# Side-chain changes in a minibinder against a thioredoxin-dependent peroxiredoxin

The target, a thioredoxin-dependent peroxiredoxin from unclassified Methanomassiliicoccales: MITGKAPPLGTKVVDFTLPDESNRPVGLSELRADGPVLIFFYPSDFGMLCSIQMGEVRDKYQQFVDAGVRVVGISTNTYYSHAAWRSNMRLPFTLLSDVDGKVAEAFGVLCPKDSWFKGRACRSAFIISKEGVLLYAWVPEDTHQTPDIDGLIKECRKITGR

The starting design, an 81-residue minibinder: MTERAQAIENVPAFFRQFGFNPAKIGEIRRATIARVLPRFRRRVERLLRRFEDDDDPLGRDIRAIFSDFLEDPEAYLRRRR

In silico complex, binder last:
């Protein structure tokens, strides 16, 4: 059962504030203050596919920086888990804790009740403009699919003209 | 901090006992994963029973971290190849 639908492209997304890996509140307005933000939702820290995905993002992180896009990861893990995973993986970007799943639900990516990942963020990617407008959404039907990181870099460059 | 917070901090060490470095999981050969997975599964299942009735967010964290790895190791093996 689908728990919700992603917002339409070209609309303003819901604002949110979530704790980062140091338990500091971080708002979407802060994230987008200097340009577009790329949000990766994912089911869990330390997951095998999640680790492969974020390792590739880490390894190519300079390309996102060069494109002028800020990267953030969001999962339903606590900030304790994010701190441990971010440190172990040496991730160069912020991880936000959506413990109650309400942000994932607002983006239409809270995993269905009949899935193994019930109550977690299903794997997806969103690019939000500096103005808070949804410019790009990748929401696969199967959360075991990982995003095309090179394709996302190209999309970021198109958006910013870099 | 709590016993649960400490367990989360020690997750990398737990994985390394079985040759799994979470930071380098994509570099582990499929055959190696397949060979050690039964023992890893048994240890994880024992660990998860300690937190079976735990409804707080840290307990849910521990269950999520380890149960996801058990749920679909075959999906991981297929998608890397």

The target site combined a largely hydrophobic stretch (F46, M48, L49 and I52), a region containing N77, T78 and Y80, and loops bearing W116, F117, R120 and H144. Binder helix 1 lay against target F46 and Y80, while helix 3 ran from target T78 past R120 to H144. All structures were computed, and every statement about binding rested on a prediction of interface quality rather than a measurement.

## Helices 2 and 3 at target T78 and M48

The first mutant carried L58->N in helix 3, where the leucine had rested against target T78 and Y80. It ranked higher than the starting design and became the best design so far. N58 still touched Y80 and added a hydrogen bond to T78, while binder D68 and E71 gained contacts with target S44 and F117, respectively. A small amide probably suited the polar threonine better than leucine had.

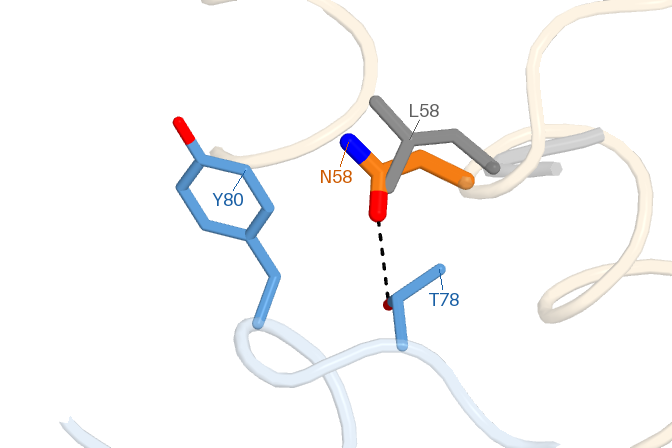
The L58->N change beside target T78 and Y80, with the old side chain in gray, the new one in orange and target residues in blue. Here and below, any dashes link polar atoms that lie close in one sampled model; the text follows the consensus of the predictions, so the two can differ.

In helix 2, I33->L replaced an isoleucine that only grazed target M48. The predicted effect was negative. Leucine made equally little contact with M48, and binder Y76 lost its packing against target L49. The different branching may have shifted how the binder's helices fitted together.

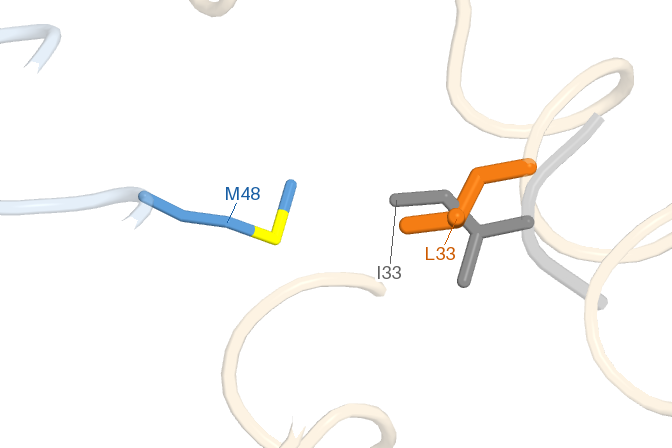
The I33->L change with target M48.

The change D61->N neutralized a helix 3 aspartate that packed against target N77 and T78 and hydrogen-bonded to both, including the T78 backbone. This mutant ranked far lower and could not be placed on the target with confidence. Because asparagine has nearly the same shape, the result suggested a need for the carboxylate itself, with its charge and two accepting oxygens.

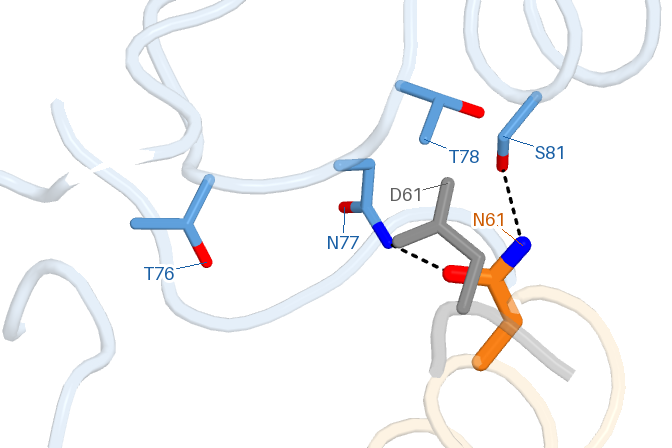
The D61->N change among target T76, N77, T78 and S81.

## The binder's tail and the faces of helices 1 and 3

Near the binder's C terminus, R79->N shortened a loop residue that lay against target H144. The mutant ranked lower than the best design so far. N79 had no lasting target contact, and binder Y76 no longer packed on target L49. Either loss could have contributed.

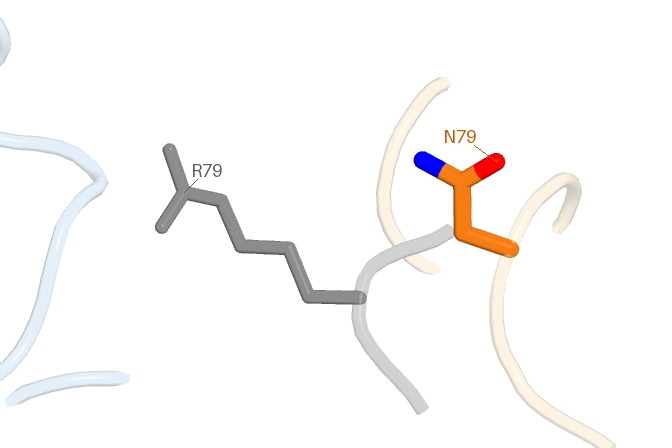
The R79->N change, with the old binder superimposed on the new pose and no target residue near enough to draw.

R16->H altered a helix 1 arginine that brushed target N88. Its predicted effect was negative. Histidine made no consistent contact with the target, although losing so marginal an interaction did not clearly explain the result.

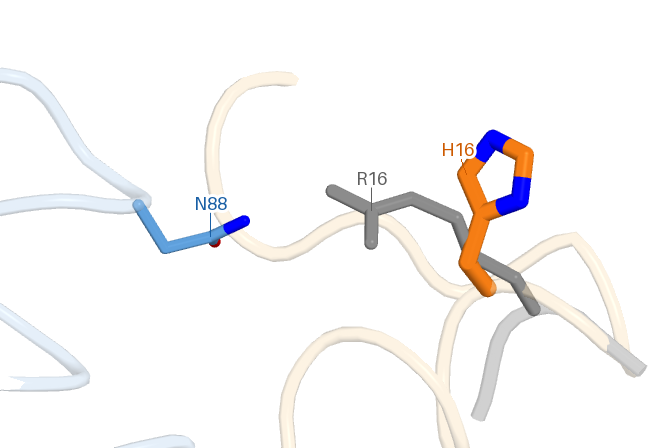
The R16->H change with target N88.

The next mutant combined I33->F, D61->H, D68->W and Y76->L. I33 had grazed target M48, D61 had bonded to N77 and T78, D68 had touched S44 and F117, and Y76 had rested on L49. The combination ranked far lower, with no reliable model of the complex. Removing the D61 carboxylate may have been enough, given the asparagine result, but the other changes could not be judged separately.

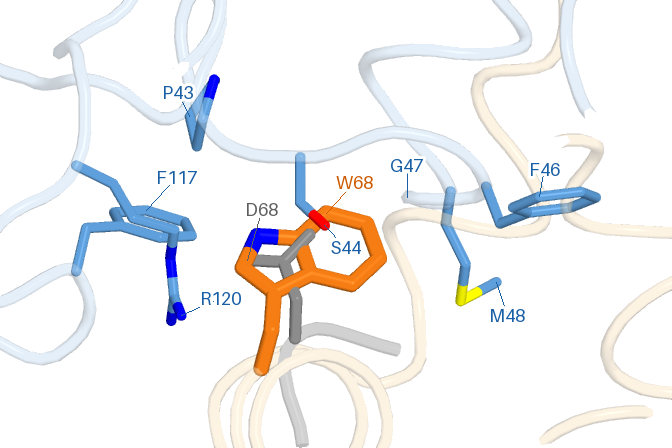
The D68->W change, superimposed on the earlier design's pose, with target P43, S44, F46, G47, M48, F117 and R120.

With E9->R, the charge was reversed at a helix 1 position in faint contact with target A84. The design ranked lower. Arginine did reach target Y80 and pack against it, so an added contact was no guarantee of improvement. The contacts left the decline unexplained.

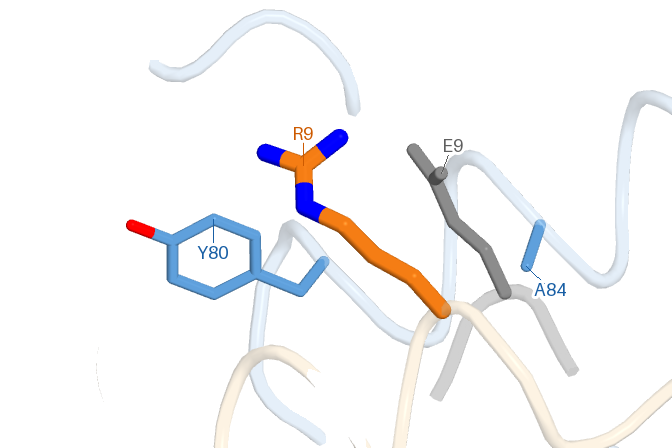
The E9->R change with target Y80 and A84.

I8->F, P57->K, I65->R and E71->M were made together. I8 had packed against target Y80 and S81, P57 had skimmed T78, I65 had lain on F46, and E71 had touched W116 and F117. The predicted effect was strongly negative, and no confident arrangement emerged. Placing a charge against hydrophobic F46 was one plausible cause, though no change was isolated.

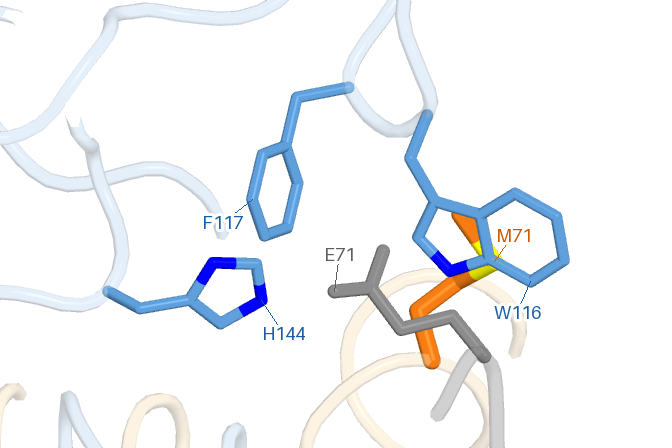
The E71->M change, superimposed on the earlier design's pose, with target W116, F117 and H144.

## The target's F46–M48 stretch and its surroundings

Another mutant carried A5->Q, F15->Y, A23->R and F69->M. In helix 1, A5 had touched target Y80 and F15 had touched F46. The loop residue A23 had packed on target M89 and bonded through its backbone to N88, while F69 in helix 3 had rested on M48. This mutant ranked far higher and became the best design so far, carrying all four changes forward alongside N58.

Y15 hydrogen-bonded to the target backbone at F46 and M48, Q5 stayed against Y80, and M69 had no stable target contact. R23 bonded through its own backbone to target R58, bonded to the N88 backbone, and packed on R90 despite their like charges. Binder E9 gained packing and a hydrogen bond with target Y80, and binder F20 met M48, while the binder-to-target contacts P22–F46, N58–Y80 and D68–S44 were lost. The new tyrosine hydroxyl was an attractive explanation, since it could satisfy backbone polar groups within a hydrophobic patch, but the gain belonged to the four changes together.

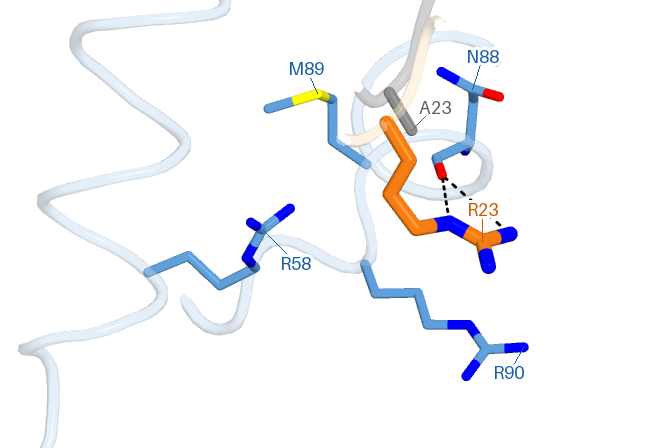
The A23->R change with target R58, N88, M89 and R90.

R79->A trimmed the tail arginine, which by now hydrogen-bonded to target T146. The ranking was essentially unchanged, and the change was not kept. Alanine had no steady partner on the target, and binder I33 lost its packing on target M48. The arginine's contact appeared dispensable here, so the earlier decline with asparagine may have reflected that particular residue or the different background.

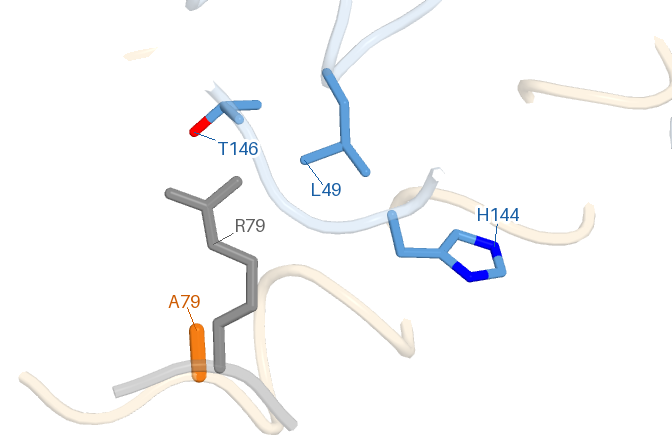
The R79->A change with target L49, H144 and T146.

In helix 3, P73->M replaced a proline lying against target M48. The predicted effect was large and negative. Methionine barely reached M48, binder Y15 lost its bond to the M48 backbone, and binder F20 lost its packing there. Binder D61 also parted from target S81, although D68 gained contacts with S44 and F117. The compact, rigid proline probably maintained a shape that let several residues meet M48 at once.

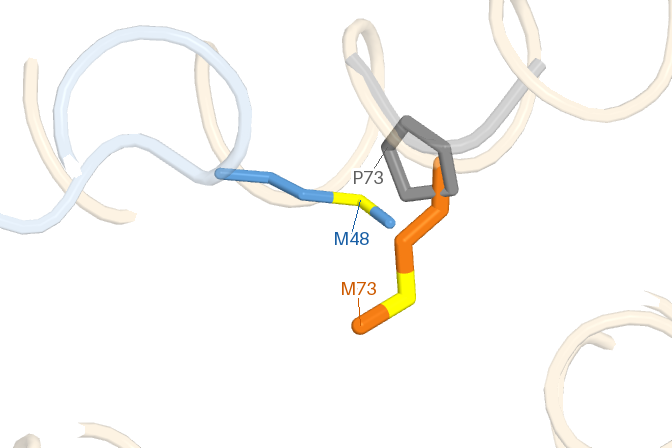
The P73->M change with target M48.

## The target's W116 loop and the edges of the interface

Q5->Y, K24->W, S67->I and E71->L formed the next mutant. Q5 had packed on target Y80, K24 had brushed R58, and the S67 backbone had bonded to W116. E71 had touched target W116 and H144 and hydrogen-bonded to the latter. The mutant ranked far lower, and its position on the target was uncertain. Added bulk or loss of the H144 bond might have contributed, but these could not be told apart.

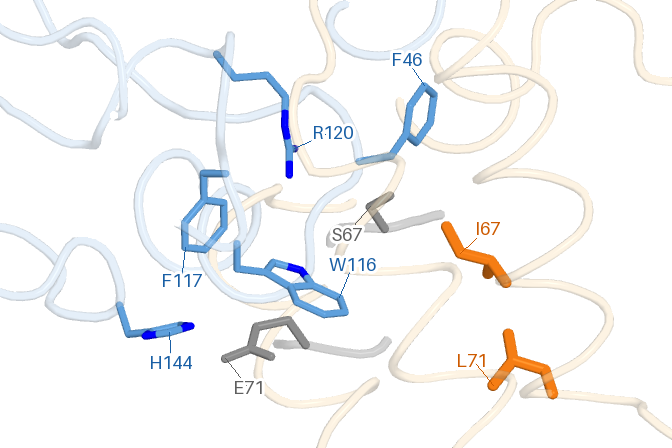
The E71->L and S67->I changes, superimposed on the earlier design's pose, with target F46, W116, F117, R120 and H144.

R30->Y changed a helix 2 residue with no regular target contact. The predicted effect was neutral, and arginine was retained. Tyrosine also stayed clear of the target, which probably explained the tolerance. Binder E71 lost its hydrogen bond to target H144, suggesting that this bond alone mattered little.

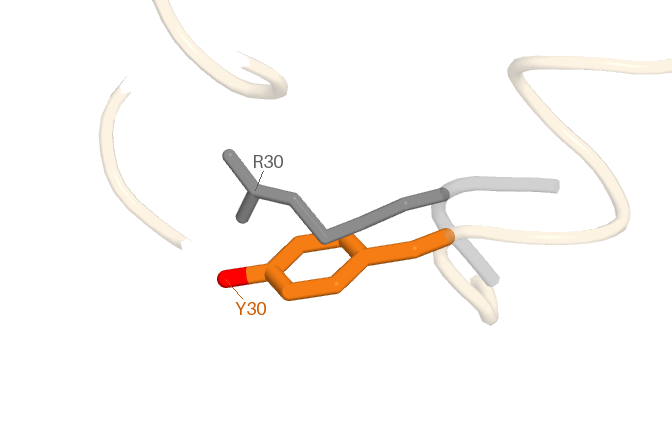
The R30->Y change, with no target residue near enough to draw.

P57->F put an aromatic ring at a helix 3 position that had only skimmed target T78. It ranked far lower and yielded no trustworthy pose. With so little direct contact, the proline probably mattered for local backbone shape, or occupied a space too tight for a large side chain. Either reading also fitted the earlier mutant containing P57->K.

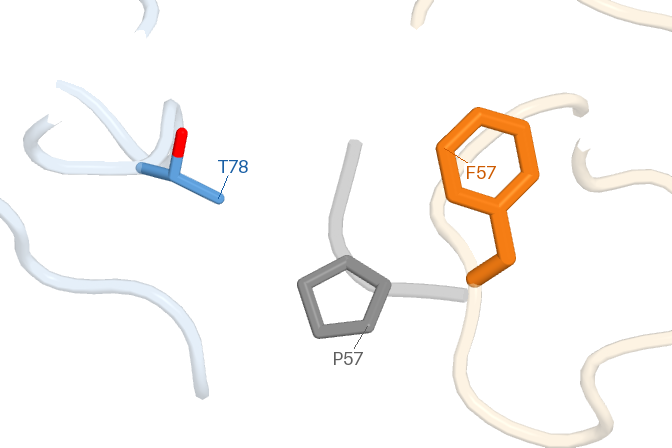
The P57->F change, superimposed on the earlier design's pose, with target T78.

## Contacts around target M48, Y80 and N88

A further mutant combined E9->S, P57->Y, L70->M and D72->E. E9 had bonded to and packed on target Y80, P57 had grazed T78, and L70 had touched W116. D72 had lain against target M48 and L49 and hydrogen-bonded to their backbone. The predicted effect was strongly negative, with no dependable placement of the binder. An aromatic residue at position 57 was a likely cause, given P57->F, though lengthening D72 might also have disturbed its bonds.

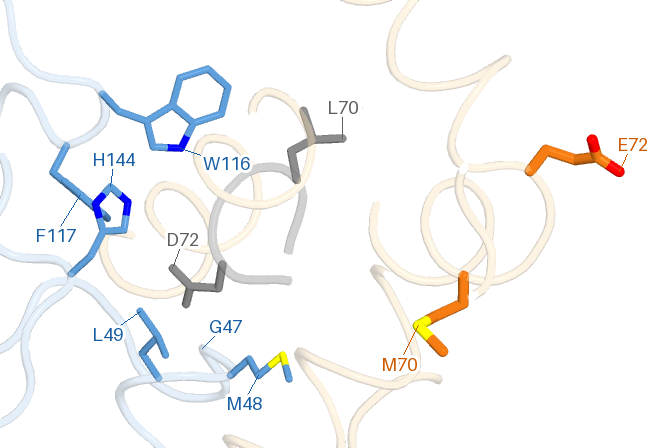
The D72->E and L70->M changes, superimposed on the earlier design's pose, with target G47, M48, L49, W116, F117 and H144.

Q5->E, N58->L, M69->G and P73->M were tested as a group. Q5 had touched target Y80, N58 had bonded to T78, M69 had lacked a steady contact, and P73 had rested on M48. The design ranked far lower. E5 stayed on Y80 and L58 packed on T78 and Y80, but neither G69 nor M73 held a target contact. Binder D68 gained a bond to target W116 and packing on F117, whereas Y15 lost its backbone partners and F20 left M48. These losses resembled those from P73->M alone, pointing to that change as a probable contributor.

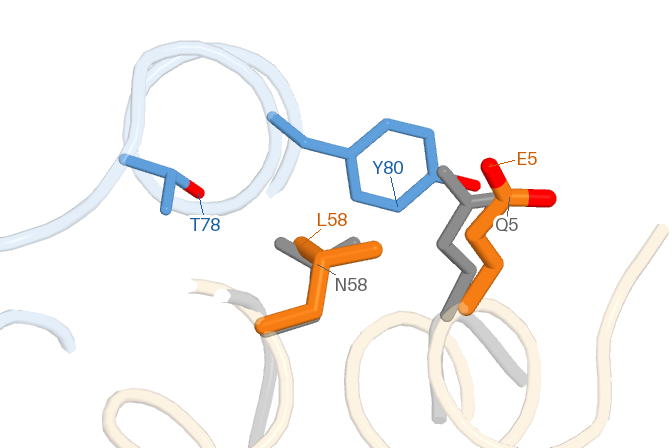
The N58->L and Q5->E changes with target T78 and Y80.

R23->I replaced the loop arginine that bonded to target R58 and N88 and lay against the like-charged R90. The mutant ranked about the same and was not carried forward. Isoleucine kept only the backbone bond to R58. The arginine side chain therefore seemed to offer little net advantage, perhaps because charge repulsion offset its contacts.

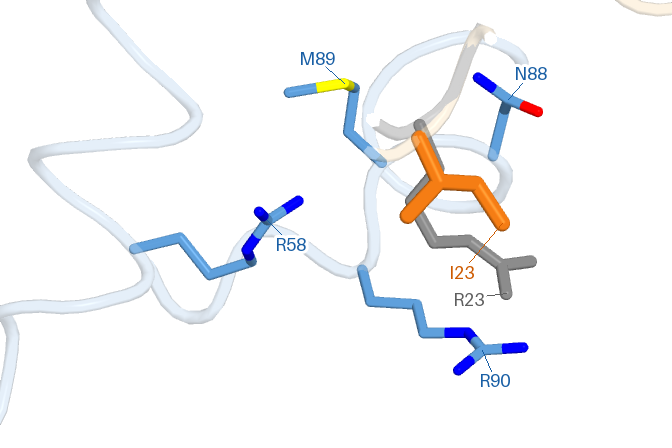
The R23->I change with target R58, N88, M89 and R90.

Y15->D, A64->D, E71->A and D72->N were introduced together. Y15 had bonded to the target backbone at F46 and M48, and D72 at M48 and L49. A64 had packed on target R120 and bonded to it through its backbone, while E71 had engaged W116 and H144. The predicted effect was negative by a wide margin, and the complex could not be modelled confidently. Altering both partners of the M48 backbone was a plausible cause, but individual effects remained unresolved.

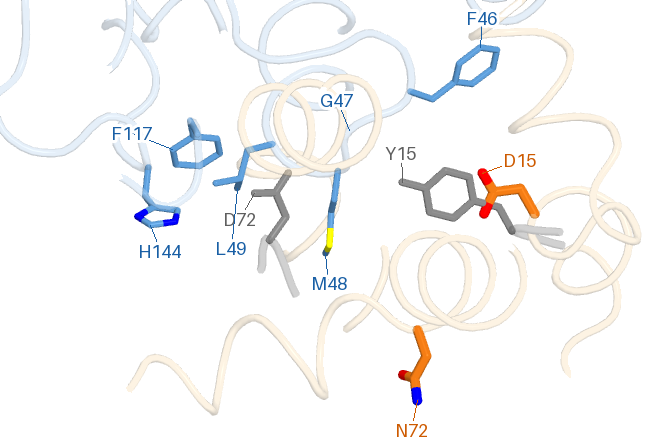
The D72->N and Y15->D changes, superimposed on the earlier design's pose, with target F46, G47, M48, L49, F117 and H144.

## The interface as a whole

The best design overall carried A5->Q, F15->Y, A23->R, L58->N and F69->M. It ranked far higher than the starting design, and its interface was predicted with confidence.

Its sequence: MTERQQAIENVPAFYRQFGFNPRKIGEIRRATIARVLPRFRRRVERLLRRFEDDDDPNGRDIRAIFSDMLEDPEAYLRRRR

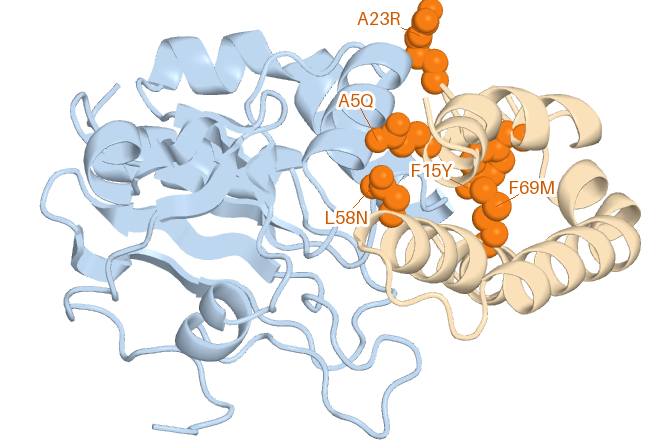
The whole final complex, with the target in pale blue, the binder in pale orange and side chains that differ from the start as orange spheres.

The predictions favored a binder that covered the target's hydrophobic stretch while hydrogen-bonding to its backbone. Binder V11, P12 and I65 packed on target F46, and binder F20, I25, I33, P73 and Y76 surrounded M48. Tyrosine at position 15 and aspartate at 72 supplied the backbone bonds, though neither was tested alone. At target N77 and T78, single changes supported short polar side chains: aspartate over asparagine at 61, and asparagine over leucine at 58.

The predictions also favored keeping the binder's prolines at 57 and 73, along with E9, R16 and I33. Positions 23, 30 and 79 each tolerated a substitution without gain. The changes most clearly to avoid were neutralizing D61 and replacing either of those prolines with a larger residue, even where the proline hardly touched the target.